Fitting a nanobody to the toxin CcdB

The site on the bacterial toxin CcdB poses a problem of mixed chemistry: nonpolar side chains lie among polar loop residues and charges of both signs. A binder has to cover the greasy surface without stranding polar groups that water would otherwise satisfy.

Target sequence: MTDQFDVYANVGQNKNIPYVVVVQSKIFDASPRRVVVPLVRKSTHSPTPSRFTPELTVSGHSVILQPLEMTSVPLAALSKPAGSLKDQGQTIIDALDELFTRSFG

Starting nanobody: DVQLVESGGGLVQPGGSLRLSCAASGRISSRHSMGWFRQAPGKAREFVVAINSRGGTNDAVSLEGRFTISRDNAKNTVYLQINSLRPEDTAVYYCASPAVFTSSLRLFELAIDYWGQGTLVTVSS

Predicted starting complex, target first:
């Protein structure tokens, strides 16, 4: 079971993506899948964070949200909890709003 | 119903080459990302290589470019070309695909829904 903005370790081989964050609303908890967004390591060569790609903190580590890499994964893939970004949930929602609604038309 | 059917495994000599095939059926089409994993005896299954719907690829760095994926959209089939085979490449090779469309391969390993039965590759030493 996952809550919105829960963070999980990326158990795959890409070490530049240490975590993923669940962005899916709990209204969809019956789904066997979760919508996640990768959190990439901040490095000295990282671009300046933006509202669309904000810098966030996970257990004292700086990461950058990558909304364009949003992915649906099976619930079983979320096996290693790594905390929560609920306290920064509005920042995440604002980034997703940039993706979906800003020039709706 | 989805099926992923691998073929082409067998016994090969070190330094040789082998091409594996994975025929996909059901809802899996050229719009899906597909990829290959392998599992050596006594080890966890590990990612080898993936290809997205646009022909972009991502491979495991430790494999030193010896593994090349390609696809034939008309046959709904992906291929794994394995070159310069070594005894440590001995494994069951699995074809895999997510149920959903995705172009990004960055989280491919987390997104898998469907697995083939596997095909055994044995490299004699």
């Amino acid at each position: 079971m996952t809550d919105q903005f829960d963070v999980y370790a990326n158990v795959g081989q890409n070490k530049n993506i240490p975590y993923v964050v669940v962005v899916q609303s709990k209204i969809f908890d019956a789904s066997p899948r979760r919508v996640v967004v990768p959190l990439v390591r901040k490095s000295t060569h990282s671009p300046t964070p933006s509202r669309f790609t904000p810098e966030l903190t996970v257990s004292g580590h700086s990461v950058i949200l990558q909304p364009l890499e949003m992915t649906s994964v099976p619930l079983a893939a979320l096996s290693k909890p790594a905390g929560s970004l609920k306290d920064q949930g509005q920042t995440i929602i604002d980034a997703l709003d940039e993706l979906f609604t800003r020039s709706f038309g | 119903d989805v099926q992923l059917v691998e073929s082409g495994g067998g016994l090969v000599q070190p330094g040789g080459s082998l091409r594996l095939s994975c025929a996909a059926s059901g809802r899996i089409s050229s719009r899906h990302s597909m990829g290959w994993f392998r599992q050596a005896p006594g080890k966890a299954r590990e990612f080898v290589v993936a290809i997205n719907s646009r022909g972009g690829t991502n491979d495991a760095v430790s494999l030193e470019g010896r593994f090349t994926i390609s696809r034939d959209n008309a046959k709904n089939t992906v291929y794994l070309q394995i070159n310069s085979l070594r005894p440590e490449d001995t494994a069951v090779y699995y074809c895999a695909s997510p149920a959903v469309f995705t172009s990004s391969l960055r989280l491919f390993e987390l997104a898998i829904d469907y697995w083939g039965q596997g095909t055994l590759v044995t490299v004699s030493s």

Residues are numbered sequentially along each chain, not by an antibody scheme. The starting nanobody meets the target through its CDR3 loop, and it serves as the first lead. All structures and outcomes here are computed predictions, not laboratory measurements.

Problem 1. What follows from the CDR3 mutations E109P and D113W? Solution. Predicted affinity decreases sharply, and no reliable pose emerges. In the current lead, Glu109 rests against the target's Gly12 and Gln13 and hydrogen-bonds to the Gln13 backbone, while Asp113 forms a salt bridge with the target's Arg33. Proline constrains the loop and tryptophan has no negative charge, so either could be responsible.

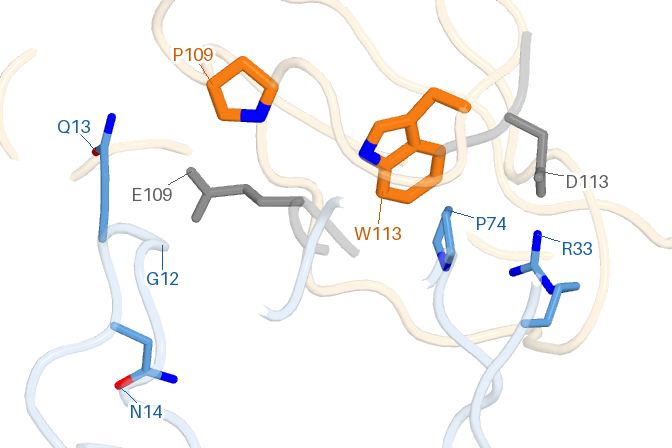
E109P and D113W laid onto the earlier pose near target Gly12, Gln13 and Arg33, with old side chains gray, new ones orange and target residues blue. The close-ups each come from a single predicted structure, whose polar contacts are dashed; the discussion ignores those that don't recur across predictions.

Problem 2. How does R106S, in CDR3, compare with the current lead? Solution. It ranks better and becomes the lead. Arg106 lay against the target's Ile17 and Glu69 without forming a salt bridge, whereas Ser106 hydrogen-bonds to Glu69. A small, neutral donor plausibly fits here more easily than a long, charged side chain.

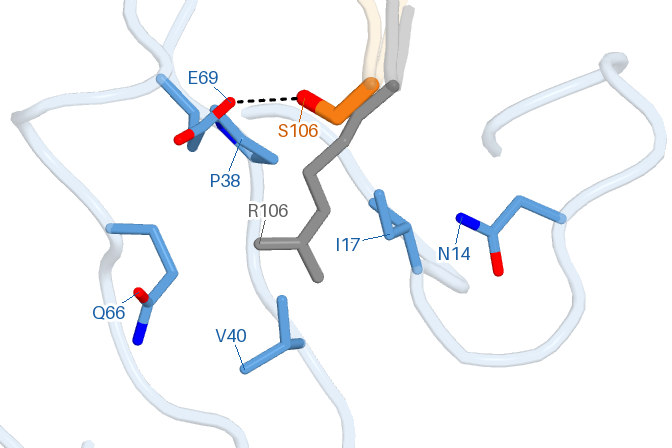
R106S with target Asn14, Ile17 and Glu69.

Problem 3. What happens with S33A in CDR1 and S103F in CDR3? Solution. Predicted binding is improved, and both mutations are carried forward. Neither position touches the target consistently, before or after, so the contacts do not explain the gain. An effect on loop shape is possible, but neither mutation can be credited separately.

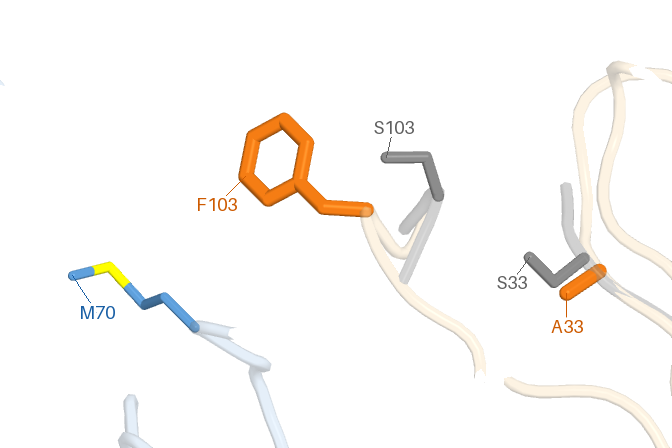
S103F and S33A with target Met70.

Problem 4. How does CDR3 respond to V100Q, S106N, L107I and L110M? Solution. The design ranks much worse. Gln100 still lies against the target's Arg33, and Ile107 keeps leucine's partners, Ile17, Val20, Pro38 and Thr71. Asn106 retains the hydrogen bond to Glu69 and adds Ile17. Met110 keeps Ala77 but trades Val73 for Asn10 and Val20, and the binder's Ala111 loses its backbone hydrogen bond to Arg33. So much survives that the contacts identify no clear culprit.

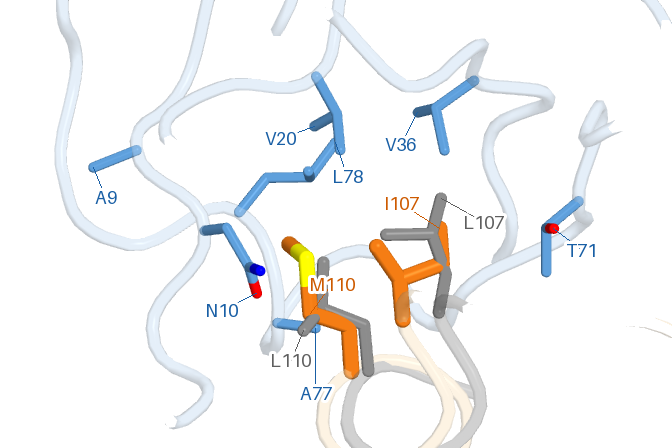
L107I and L110M with target Asn10, Val20, Thr71 and Ala77.

Problem 5. What is the effect of T102S, S106N, L107S and L110F, all in CDR3? Solution. Predicted binding is greatly reduced, with no dependable pose. In the current lead, Thr102 only grazes the target's Thr71, but Leu107 covers a largely nonpolar patch and Leu110 sits on Val73 and Ala77. Serine may leave that patch uncovered, and phenylalanine may crowd the neighbouring one, though none of these mutations is isolated.

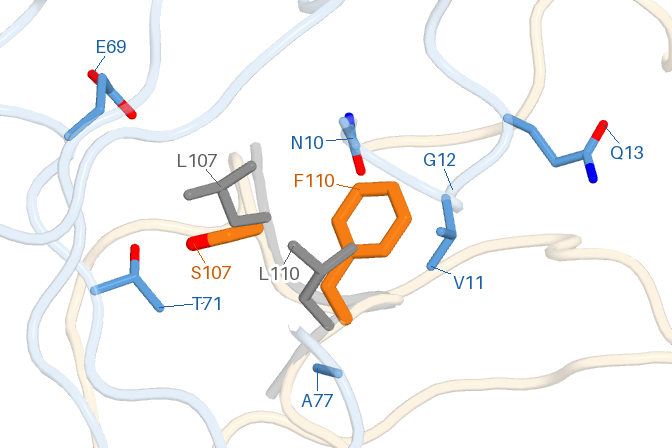
L110F and L107S laid onto the earlier pose near target Asn10, Thr71 and Ala77.

Problem 6. What does S106G do on its own? Solution. Predicted affinity decreases steeply. The serine's hydrogen bond to the target's Glu69 disappears, and Gly106 instead bonds through its backbone to Asn14. The likely inference is that this position needs a side chain against Glu69, or that glycine makes the loop too flexible.

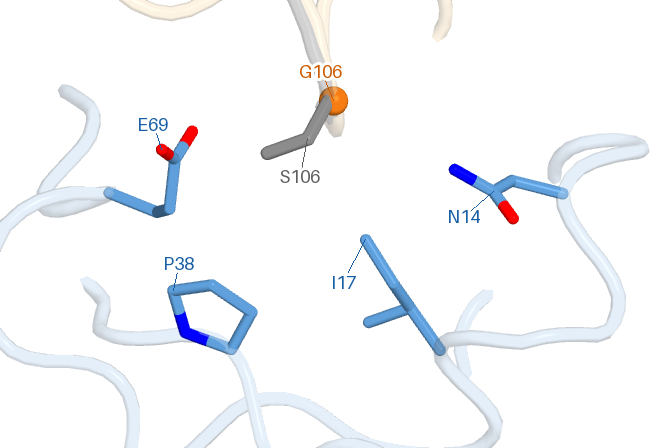
S106G with target Asn14, Ile17 and Glu69.

Problem 7. Where do the CDR3 mutations T102I, F103N, E109D and L110N leave the design? Solution. It ranks far worse. Ile102 only brushes the target's Thr71 and Ser72, and position 103 still has no lasting contact. The shorter Asp109 keeps Gly12 and the bond to the Gln13 backbone but no longer packs against Gln13. Asn110 leaves Val73 and Ala77 to hydrogen-bond with Asn10. New backbone bonds join binder Phe47 to Gln13 and binder Ser106 to Asn14, yet these apparently cannot repay the lost packing.

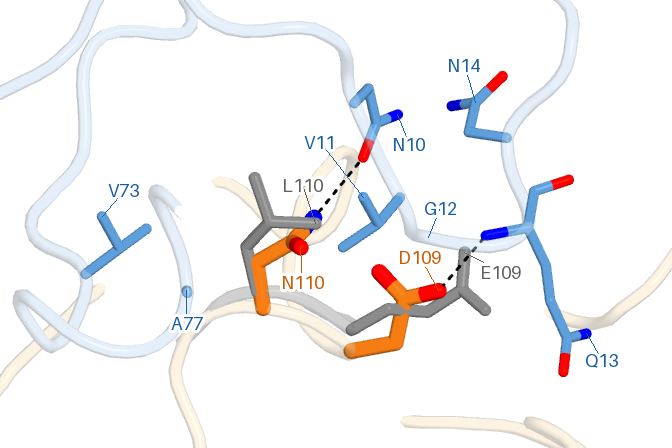
L110N and E109D with target Asn10, Gly12, Gln13, Val73 and Ala77.

Problem 8. What comes of lengthening a CDR3 acid with D113E? Solution. Predicted binding is essentially unchanged, and the current lead stays. Glu113 preserves the salt bridge with the target's Arg33 and also reaches Pro74, while the binder's Ala111 loses its backbone bond to Arg33. The gain and loss may cancel.

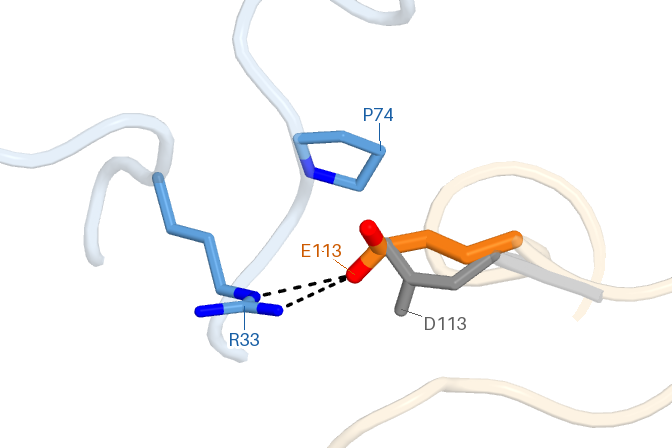
D113E with target Arg33 and Pro74.

Problem 9. How do the adjacent mutations S106T and L107Q fare? Solution. Predicted affinity decreases markedly, and the pose becomes uncertain. Threonine retains a hydroxyl that could serve the target's Glu69, although it adds a branch near the backbone. Glutamine puts a polar amide where leucine covered Ile17, Val20, Pro38 and Thr71. Burying that amide seems the likelier cost, but the two effects are not separated.

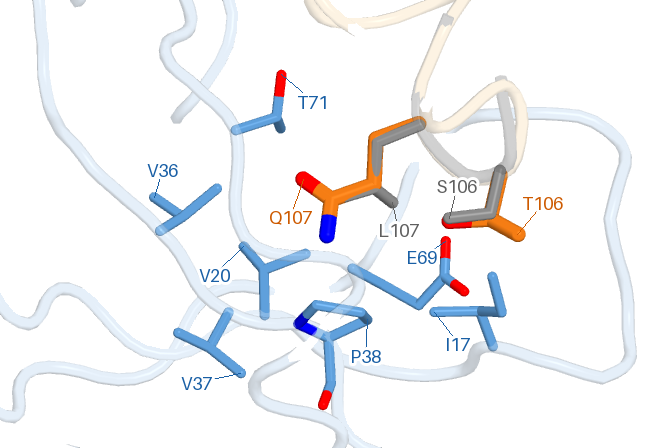
L107Q and S106T with target Ile17, Val20, Pro38, Glu69 and Thr71.

Problem 10. What results from combining L110D with D113N? Solution. The design ranks much worse and has no trustworthy pose. Aspartate brings a charge to the position that covered the target's nonpolar Val73 and Ala77, while asparagine removes the charge that paired with Arg33. Moving the acid in this way plausibly mismatches both spots.

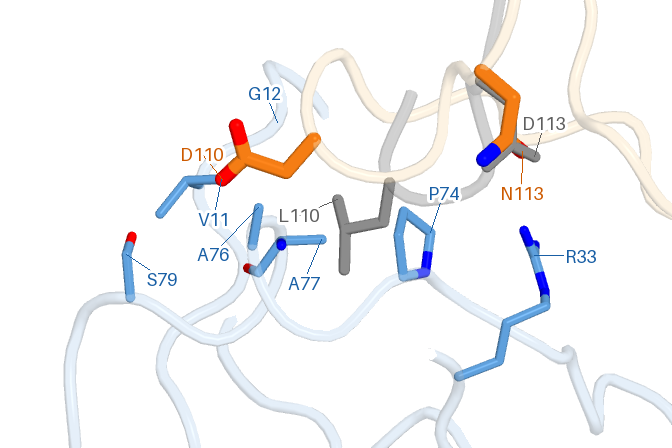
L110D and D113N laid onto the earlier pose near target Arg33, Pro74 and Ala77.

Problem 11. What happens when G56S, in CDR2, accompanies D113E? Solution. The design ranks about level with the current lead, which is retained. Position 56 makes no sustained target contact as either residue. Glu113 again pairs with the target's Arg33 and touches Pro74, and the binder's Ala111 again loses its backbone bond, much as with D113E alone.

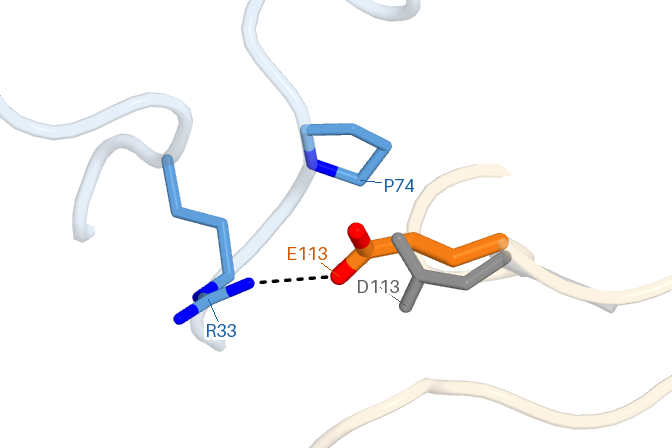
D113E with target Arg33 and Pro74.

Problem 12. What do S104D and A111D do in CDR3? Solution. Predicted binding is strongly reduced, and the binder cannot be placed with confidence. Ser104 had touched and hydrogen-bonded to the target's Glu69, so an aspartate there probably sets like charges together. Ala111 had bonded to Arg33 through its backbone, an interaction that needs no acidic side chain. Either mutation could contribute.

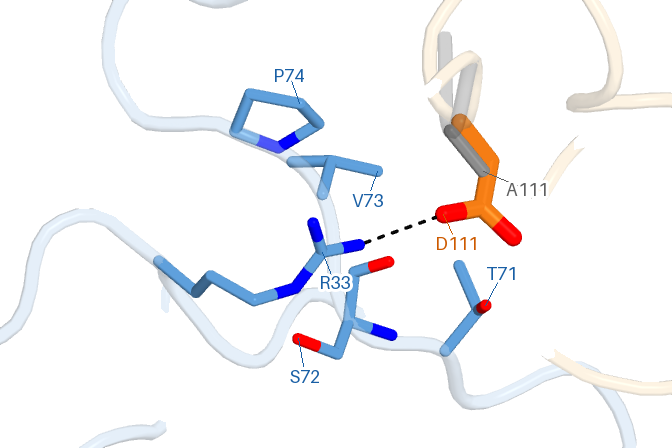
A111D with target Arg33, Thr71, Ser72, Val73 and Pro74.

Problem 13. How does S53G, in CDR2, perform alongside D113E? Solution. Predicted affinity hardly moves, so neither mutation is adopted here. Residue 53 has no persistent contact with the target before or after. Glu113 keeps the Arg33 salt bridge and adds Pro74, with the familiar loss of the binder's Ala111 backbone bond.

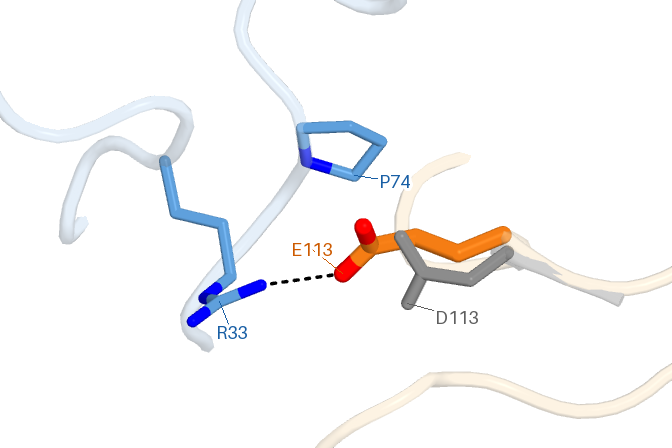
D113E with target Arg33 and Pro74.

Problem 14. What is the result of L110H with D113Y? Solution. It ranks far worse, without a credible pose. Histidine offers a polar ring where leucine covered the target's Val73 and Ala77, and tyrosine cannot replace the salt bridge to Arg33. As in design 10, both positions change together, so their shares of the loss are unknown.

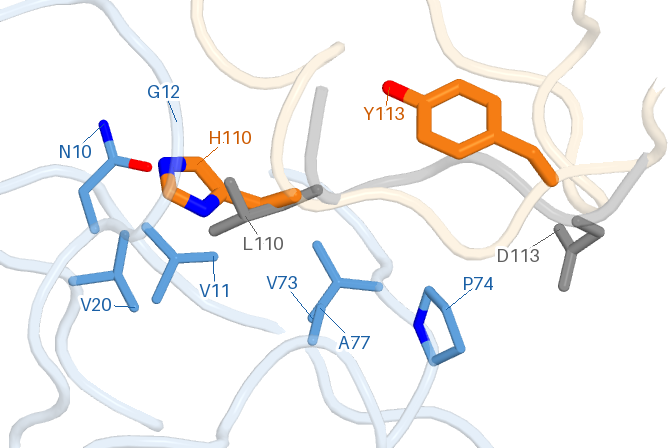
L110H and D113Y laid onto the earlier pose near target Val73, Pro74 and Ala77.

Problem 15. What does G56S do by itself? Solution. Predicted binding is effectively unchanged, and the current lead stands. Neither glycine nor serine at this CDR2 position engages the target steadily, which is consistent with design 11.

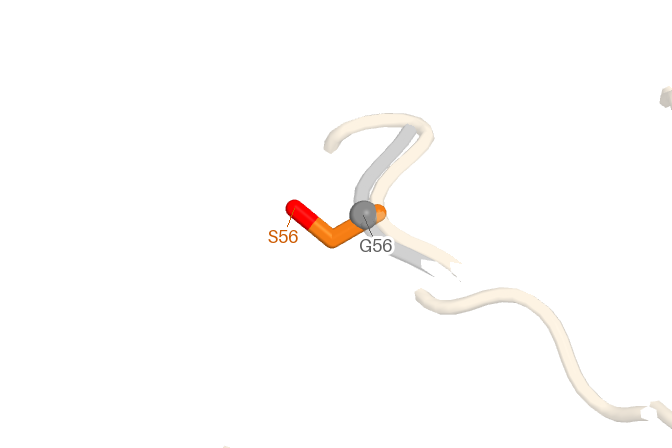
G56S, with no target residue close enough to be drawn.

Problem 16. How do the aromatic mutations V100W and D113F compare with the current lead? Solution. Predicted affinity decreases greatly. Trp100 keeps contact with the target's Arg33 and adds Ser72. Phe113 lies against Arg33 and Pro74 but forms no salt bridge. Elsewhere, binder Phe47 gains Gln13 and Leu110 gains Val11, while Ser104 stops packing against Glu69 and Ala111 loses its backbone bond. Extra surface apparently does not compensate for the missing charge, although tryptophan's bulk may also hurt.

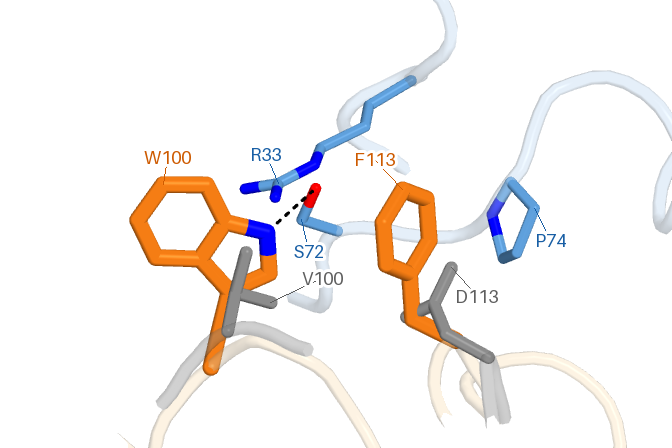
D113F and V100W with target Arg33, Ser72 and Pro74.

Problem 17. What follows from F101V, S106Q, I112V and D113E, all in CDR3? Solution. Predicted affinity increases, and this design becomes the lead. Gln106 rests against the target's Glu69 in place of serine's hydrogen bond, so that bond is not indispensable. Position 101 still lacks steady contact, and position 112 still just brushes Pro74. Glu113 holds Arg33 and reaches Pro74, while binder Leu107 loses Ile17 and Ala111 loses its backbone bond. D113E alone was neutral, which points to the other mutations or their combination without singling one out.

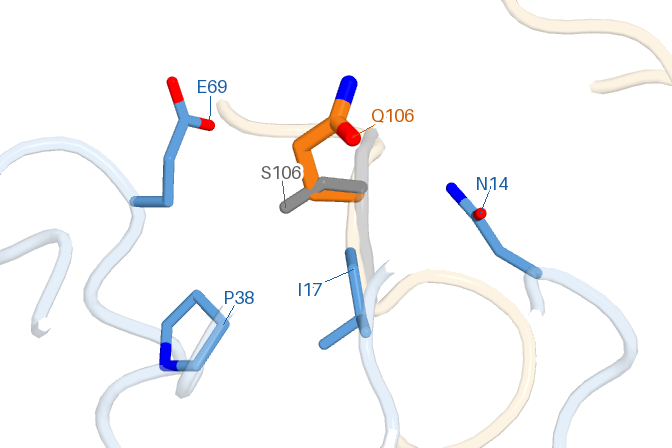
S106Q with target Asn14, Ile17, Pro38 and Glu69.

Problem 18. What happens with R31Y in CDR1 plus V100T, Q106N and V112I in CDR3? Solution. Predicted binding is much reduced. Position 31 makes no steady contact either way, Thr100 still meets the target's Arg33, and Ile112 still skims Pro74. Asn106 hydrogen-bonds to Glu69 and touches Ile17, and binder Leu110 gains Asn10. These contacts do not account for the drop. Every design containing Asn106 ranks far worse, but it never appears alone.

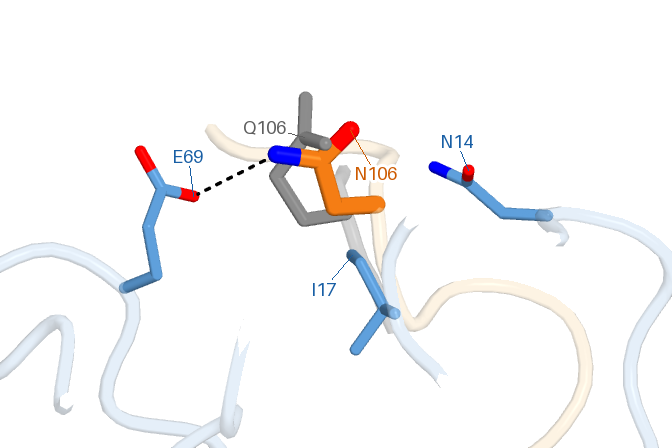
Q106N with target Asn14, Ile17 and Glu69.

Design 17 is the best overall. It ranks far better than the start, has a confidently predicted interface, and carries S33A, F101V, S103F, R106Q, I112V and D113E.

Final nanobody: DVQLVESGGGLVQPGGSLRLSCAASGRISSRHAMGWFRQAPGKAREFVVAINSRGGTNDAVSLEGRFTISRDNAKNTVYLQINSLRPEDTAVYYCASPAVVTFSLQLFELAVEYWGQGTLVTVSS

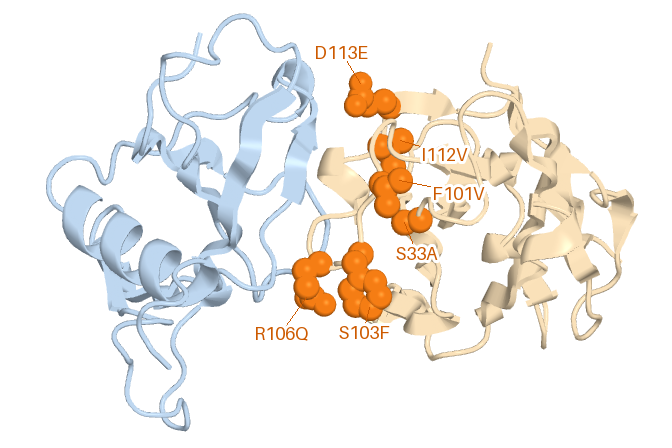
The whole final complex, with the target pale blue, the binder pale orange and side chains that differ from the start as orange spheres.

The predictions favor a CDR3 with nonpolar anchors flanked by matched polar groups. Leu107 covers the target's Val20, Pro38 and Thr71, and Leu110 covers Val20, Val73 and Ala77. Glu109 fits against Gly12 and Gln13 and bonds to the Gln13 backbone. At the target's Arg33, the predictions favor Val100 alongside an acid at 113, with aspartate and glutamate about equal. At Glu69 they favor Ser104 and a neutral polar residue at 106, either serine or, in the final combination, glutamine.

The clearest thing to avoid is glycine at 106. Designs that replace either leucine, alter Val100 or Glu109, remove the charge at 113, or introduce Asp104 or Asn106 also have much weaker predicted binding, though each of those lessons rests on combined mutations. The CDR2 mutations tried make little difference, and additional hydrogen bonds or bulk do not by themselves mean a better predicted fit.